Nanobody design against a molecular chaperone from Enterobacteriaceae

Target chaperone, possibly a single domain of it: KLFYRPKAILPEKYSRWDNQLVLHKVSGGYRVENPTPYYMTVIGITAAPGQAVAQGFQTVMVAPKSSAMVKSAQFATPHVTTINDFGGKPTLPFRCNGDVCRAEVPKS

Starting nanobody, numbered sequentially along the chain: EVQLQASGGGLVQPGGSLRLSCAASGITSSIHITSWYRQAPGKQREVVATIASFGGTRYQDSVEGRFTISRDMAKNTVYLQMNSLKPEDTAVYFCNAMTIPGQFGEYWGQGTQVTVSS

Here is the predicted structure of the unmutated complex.
């Protein structure tokens, strides 16, 4: 255990929470579920790594323990780009089983 | 569009202090995150400190406790106060701003050289 994040105390710690997001396919894009205690900002959803985000994609800040609609084309393997605590822009592939997509766990 | 001007670099002895400034112009109301990066010769550019529009801050472990990022909203300027400077802090320092309302945008300033040497 490397960190502790109580809701009543606001020292923000550096962490990676993008792998906990869940995408639900819905009409017009995805409902992005954020089960973490932190805001998660989605800046892109693409079909492949390194692909440019579609023109007109609107960023969405998903509140803690909530979900939000993200307008997007739907992809077989959506690649979700978020902003991390350092302003980095990591991209993760999500694997879909039916309408529910979860981050792929890296094997190496 | 946003334009960033970084300044405040210079030559300083170990243990000394400098304050860097990153002045923003253009459509600055959409800036959500401002960061300072640095790049030493032969090394990759690395993030040093980050400040969100509503005041949250983050620091690289090697500078925490020595560096302070702050923002003057009236001047559209973000500062990096660098205290207890060490030779390993020698680098070109760059500011970066991200705009988030609407479409995402990212902008970089020109670098300002910081040299810590006796």
């Amino acid at each position: 255990k490397l960190f502790y994040r109580p809701k009543a105390i606001l020292p923000e710690k550096y962490s990676r929470w993008d792998n906990q997001l869940v995408l639900h396919k819905v009409s017009g894009g995805y409902r992005v579920e954020n089960p973490t205690p932190y805001y998660m900002t989605v800046i892109g959803i693409t079909a492949a790594p390194g692909q440019a985000v579609a023109q007109g994609f609107q960023t969405v800040m998903v509140a803690p323990k909530s979900s939000a609609m993200v307008k997007s084309a739907q992809f077989a393997t959506p690649h979700v780009t978020t902003i991390n605590d350092f302003g980095g822009k990591p991209t993760l592939p999500f694997r879909c089983n039916g309408d529910v997509c979860r981050a792929e766990v890296p094997k190496s | 569009e946003v334009q960033l001007q970084a300044s405040g670099g210079g030559l300083v002895q170990p243990g000394g202090s400098l304050r860097l400034s990153c002045a923003a112009s253009g459509i600055t109301s959409s800036i959500h995150i401002t960061s300072w990066y640095r790049q030493a010769p032969g090394k990759q550019r690395e993030v040093v400190a980050t400040i969100a529009s509503f005041g949250g801050t983050r620091y690289q472990d090697s500078v925490e406790g020595r560096f302070t990022i702050s923002r003057d909203m009236a001047k559209n300027t973000v500062y990096l106060q660098m205290n207890s400077l060490k030779p390993e802090d020698t680098a070109v320092y760059f500011c970066n701003a991200m705009t988030i309302p609407g479409q995402f945008g990212e902008y970089w300033g020109q670098g300002t050289q910081v040299t810590v040497s006796s």

Every structure and outcome here came from prediction, and none was measured.

Round 1. The binder received I33T, Y59F, G102N and F104I. In CDR3, G102 had hydrogen-bonded through its backbone to target T59, and F104 had rested against target I43, I83 and K89. I33 and Y59 had only grazed target I83 and F86, respectively. The modelled interface deteriorated, and the variant could not be placed reliably. A smaller residue at 104 may have covered the isoleucines poorly, but any of the replacements could have been responsible.

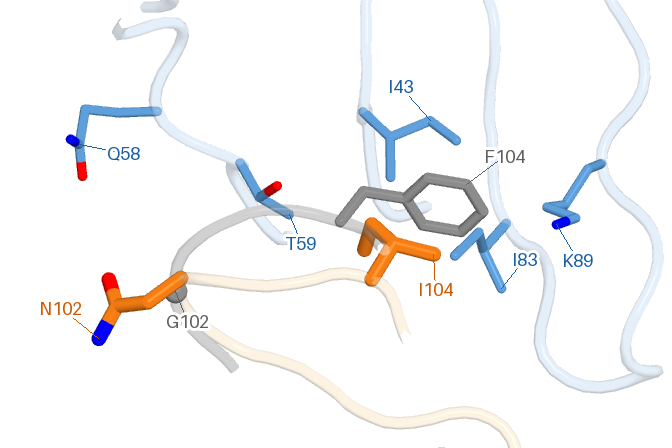
F104I and G102N near target I43, T59, I83 and K89, with old side chains gray, new ones orange and target residues blue. In every panel, a dashed line is a polar contact in that particular model; the text counts only contacts that most of the models share.

Round 2. The starting design next took T28I, H32F, I100L and Q103G. H32 in CDR1 had leaned on target M61, and I100 in CDR3 on target T41 and I83. Q103 had brushed the target's G56–Q58 loop, while T28 had no lasting partner. Again the modelled interface deteriorated, leaving no dependable pose. Leucine is as hydrophobic as isoleucine but branches differently, which might have mattered at 100.

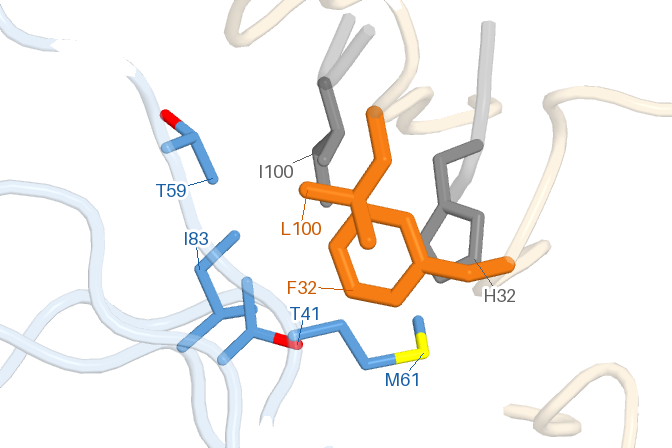
I100L and H32F beside target T41, T59, M61 and I83.

Round 3. I33V trimmed a CDR1 side chain at the edge of target I83, and G102R replaced the glycine bonded to target T59. The modelled interface deteriorated, with no trustworthy placement. Glycine allows close backbone approach and unusual turns, so arginine may have disturbed the pairing with T59, although the valine was not tested separately.

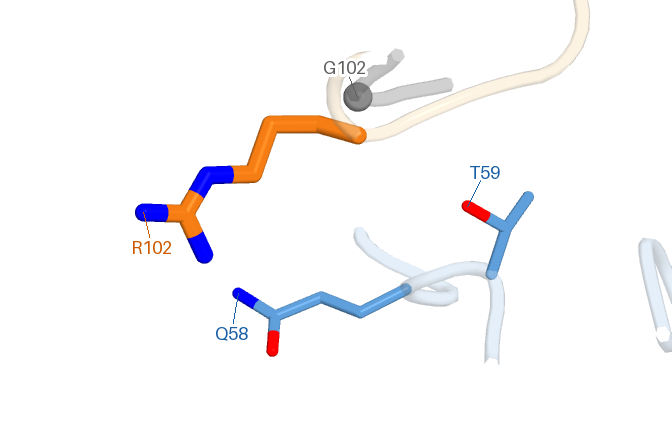
G102R beside target Q58 and T59.

Round 4. T50I altered a CDR2 residue lightly touching target D85 and F86, while G102Y put a ring on the binder's link to target T59. The pair made the modelled interface deteriorate, and the pose became uncertain. Crowding at 102 or loss of the hydroxyl at 50 could have explained it.

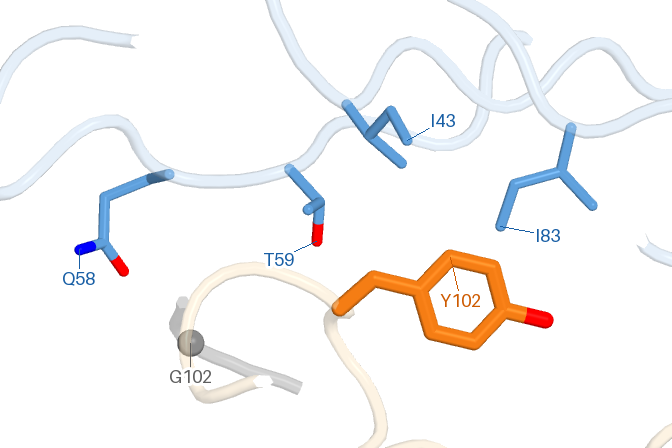
G102Y near target I43, Q58, T59 and I83, with the variant overlaid on the earlier pose.

Round 5. The replacements were R58I, Q103Y, F104Y and E106P. R58 in CDR2 had lain against target Y14, D85 and F86 and formed a salt bridge with D85, while E106 in CDR3 had bridged to target K89. F104 had covered target I43, I83 and K89, and Q103 had skimmed target G56–Q58. The modelled interface deteriorated, and no convincing complex emerged. Removing the charges that complemented D85 and K89 was a plausible cause.

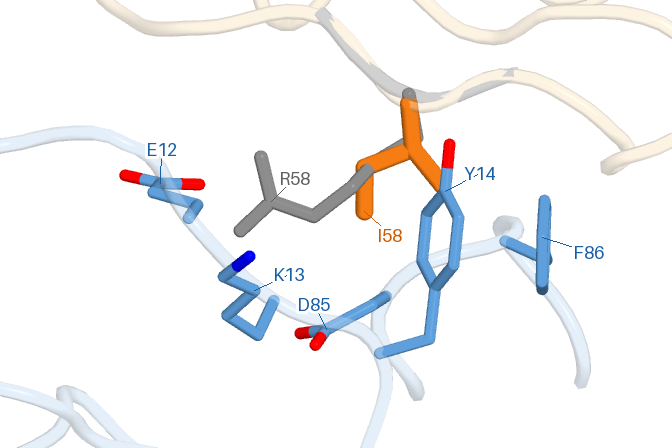
R58I near target K13, Y14, D85 and F86, with the variant overlaid on the earlier pose.

Round 6. R58G removed the side chain paired with target D85, and F104H changed the ring lying over target I43 and I83. With these, the modelled interface deteriorated and the binder's position was unresolved. Glycine cannot supply a salt bridge, and histidine is smaller and more polar than phenylalanine, so either could have hurt.

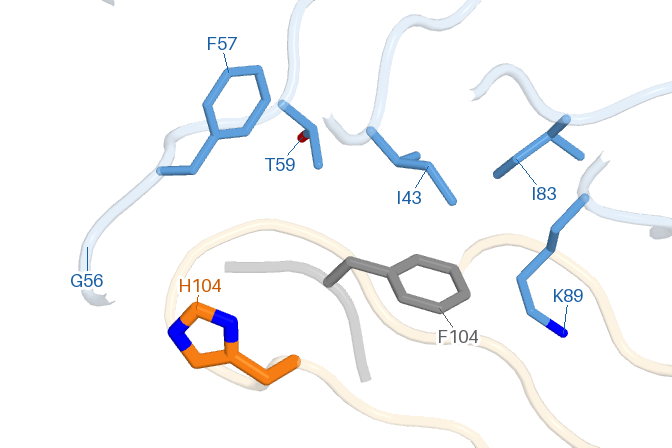
F104H near target I43, I83 and K89, with the variant overlaid on the earlier pose.

Round 7. R58Y again replaced the partner of target D85, this time alongside M98K in CDR3, where methionine had nestled against target I83, G87 and K89. The modelled interface deteriorated, without a reliable pose. Tyrosine lacked the charge to match D85, and lysine at 98 may have sat badly between a hydrophobic residue and another lysine.

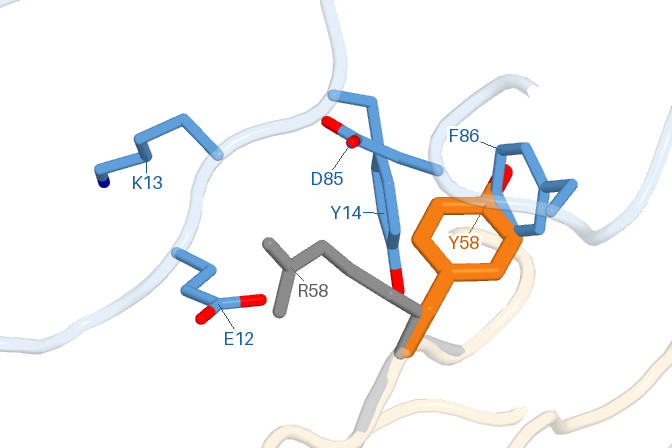
R58Y near target Y14, D85 and F86, with the variant overlaid on the earlier pose.

Round 8. I100T and G102S introduced small polar side chains into CDR3, where I100 had touched target T41 and I83 and G102 had bonded to target T59. The modelled interface deteriorated, and the docking was uncertain. Perhaps even serine was too much at 102, or threonine offered too little hydrophobic surface at 100.

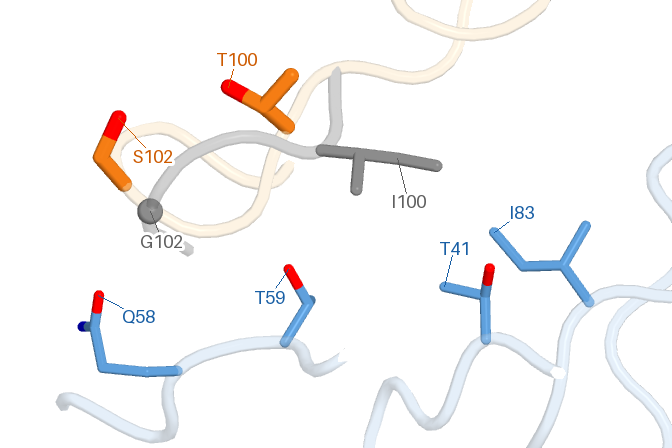
I100T and G102S near target T41, T59 and I83, with the variant overlaid on the earlier pose.

Round 9. S35N and Y59T changed binder residues on the fringe of target F86. With them came G102V, at the backbone link to target T59, and F104W, over target I43, I83 and K89. The modelled interface deteriorated, yielding no credible placement. Added bulk in CDR3 was a possible reason, though these replacements could not be disentangled.

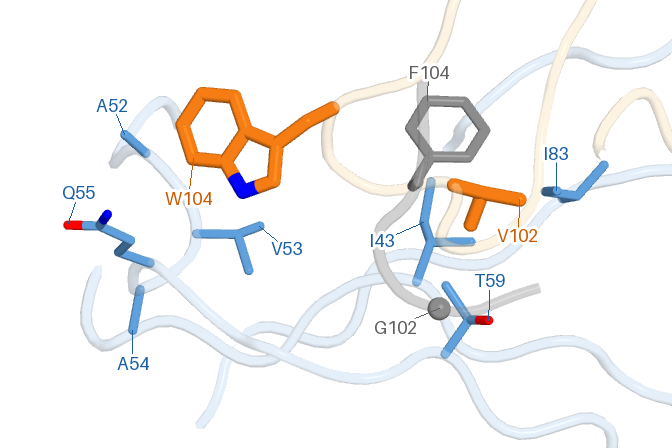
F104W and G102V near target I43, T59 and I83, with the variant overlaid on the earlier pose.

Round 10. H32Y enlarged the ring resting on target M61, and Q103E added a negative charge where glutamine had brushed target G56–Q58. The modelled interface improved, making this the best design so far. Y32 reached target I83 as well as M61, and E103 settled against target G56 and hydrogen-bonded to its backbone. The pose shifted, with binder I100 trading target I83 for T59. A longer ring and a good acceptor for a backbone amide could both have helped.

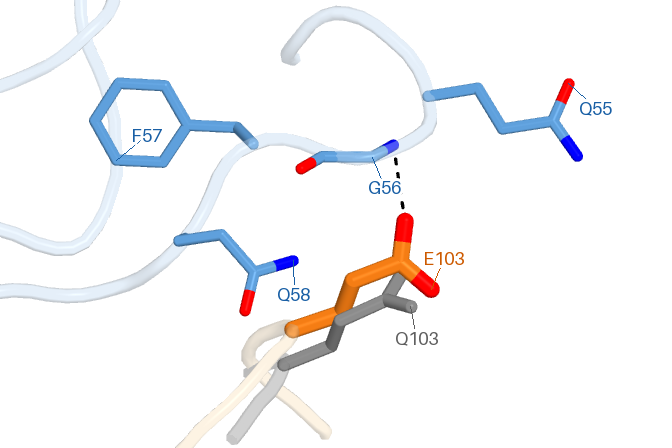
Q103E beside target Q55, G56, F57 and Q58.

Round 11. On the round 10 design, A52K and S53R placed positive charges at CDR2 positions that had no consistent contact with the target. The modelled interface was essentially unchanged, and the pair was set aside. K52 formed a salt bridge with target D85, while R53 found no regular partner. The cost of taking charged groups out of water may have offset the new attraction.

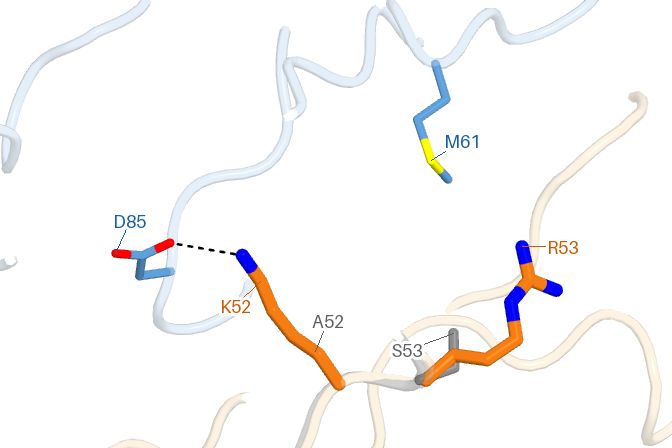
A52K and S53R with target M61 and D85, the old binder overlaid on the new pose.

Round 12. I33H and T50I changed binder residues in light contact with the target, the former at I83 and G87 and the latter at F86. The modelled interface deteriorated sharply from the best design so far, and the pose was no longer dependable. Such slight contacts did not explain so large a loss, though a rigid ring at 33 or a missing hydroxyl at 50 might have contributed.

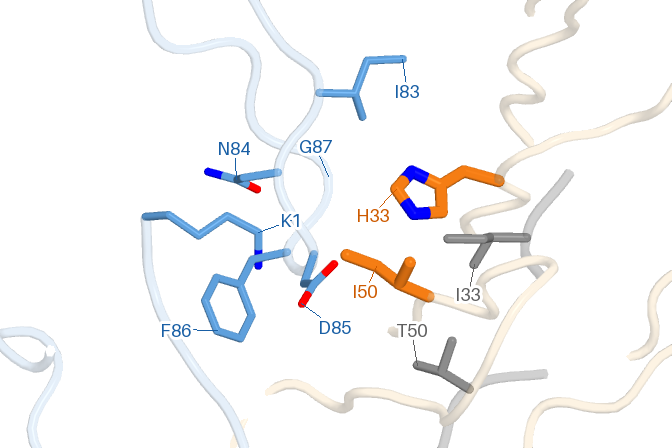
I33H and T50I beside target I83, N84, D85, F86 and G87.

Round 13. M98Q made the side chain against target G87 and K89 more polar, and G102R again replaced the glycine bonded to target T59. A large deterioration of the modelled interface followed, with no reliable placement. Arginine at 102 had now fared poorly with different companions, strengthening the suspicion that this position needed glycine without clearing Q98.

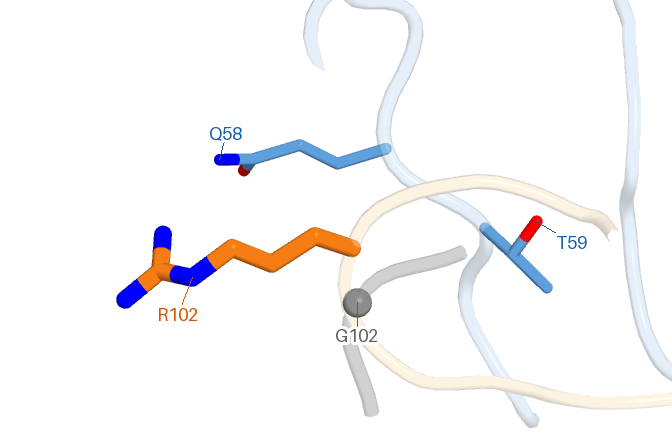
G102R next to target Q58 and T59.

Round 14. Y32L removed the ring spanning target M61 and I83, and E106D shortened the acid paired with target K89. The modelled interface deteriorated greatly, leaving the pose in doubt. Both new side chains were shorter, so either may have fallen short of its partners.

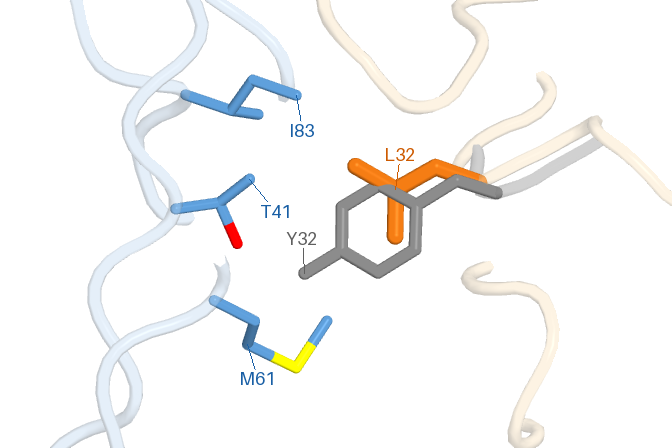
Y32L near target T41, M61 and I83, with the variant overlaid on the earlier pose.

Round 15. Still on the round 10 design, I33M replaced the residue grazing target I83 and G87, and T57A changed a CDR2 residue with no lasting target partner. The modelled interface improved, and both were carried into a new best design so far. M33 fitted against target I83, whereas A57 stayed out of contact. Long, flexible methionine may have filled space that the isoleucine, threonine, valine and histidine tried there could not, although an indirect effect of A57 remained possible.

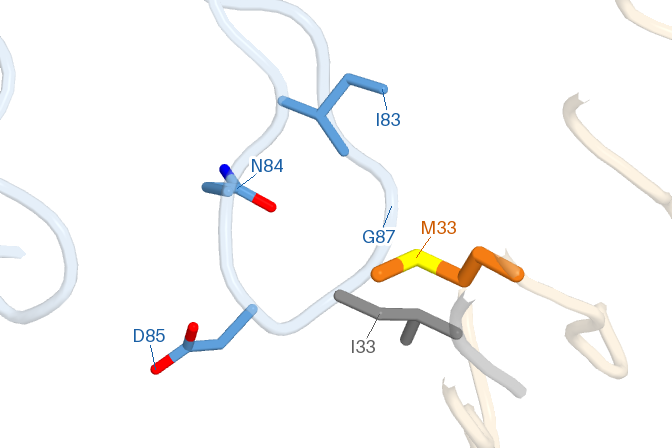
I33M beside target I83, N84, D85 and G87.

Round 16. A52K and S53R returned, joined by P101A and G105K in CDR3. Of the old residues, only P101 had touched the target with any regularity, lightly at T59. The modelled interface improved, and all were kept. K52 again bridged to target D85, while R53, A101 and K105 made no persistent contacts. Binder M33 moved from target I83 to D85, Y32 lost a hydrogen bond to target T41, and M98 lost touch with target K89. Because the CDR2 pair had been neutral before, the gain may have come from the CDR3 replacements or from combination with those of round 15. The contacts did not settle it.

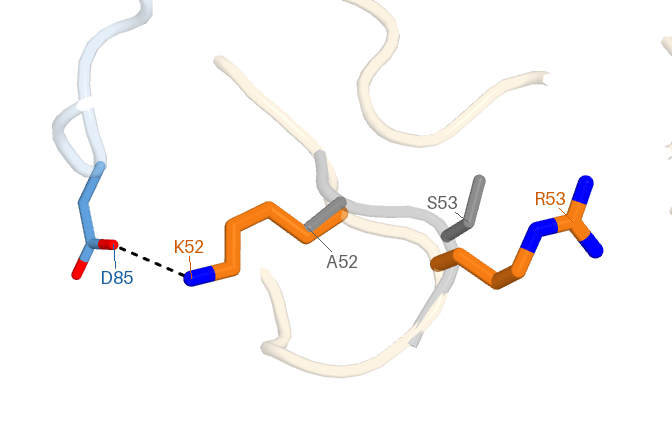
A52K and S53R with target D85.

The round 16 design was the best overall, with a confidently predicted interface far better than that of the start: EVQLQASGGGLVQPGGSLRLSCAASGITSSIYMTSWYRQAPGKQREVVATIKRFGGARYQDSVEGRFTISRDMAKNTVYLQMNSLKPEDTAVYFCNAMTIAGEFKEYWGQGTQVTVSS

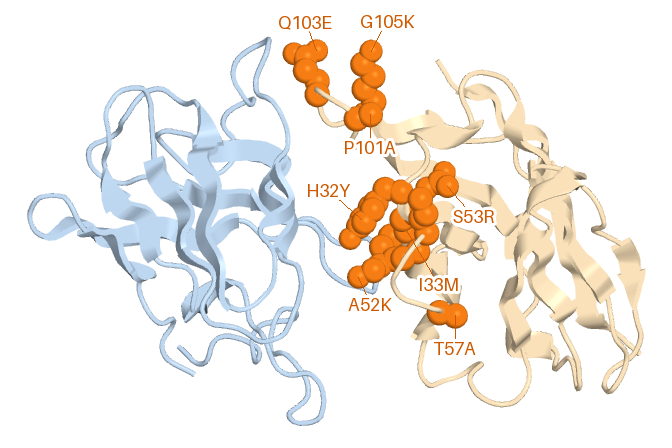
The final complex, with the target pale blue, the binder pale orange and side chains that differ from the start as orange spheres.

The predictions favored hydrophobic cover for the target's strand residues and neighboring I83. Binder Y32 lay on target M61 and I83, I100 on T41, T59 and M61, and F104 on I43, I83 and K89. Flexible methionines suited the target's I83–G87 loop, with binder M98 against I83 and G87 and M33 against D85 and G87. Binder V47, T50 and R58 surrounded target F86.

They also favored matched charges: binder R58 and K52 for target D85, E106 for target K89, and framework D61 for target K13, with a hydrogen bond to Y14. Hydrogen bonds completed the fit, from the backbone of binder G102 and I100 to target T59, from E103 to the backbone of target G56, and from T50 to that of target D85.

The changes to avoid, by these predictions, were any side chain at binder position 102, replacement of R58, I100, F104 or E106, polar residues at 98, leucine at 32, histidine at 33 and isoleucine at 50. Every round combined replacements, so these preferences were inferred from patterns and never established one residue at a time.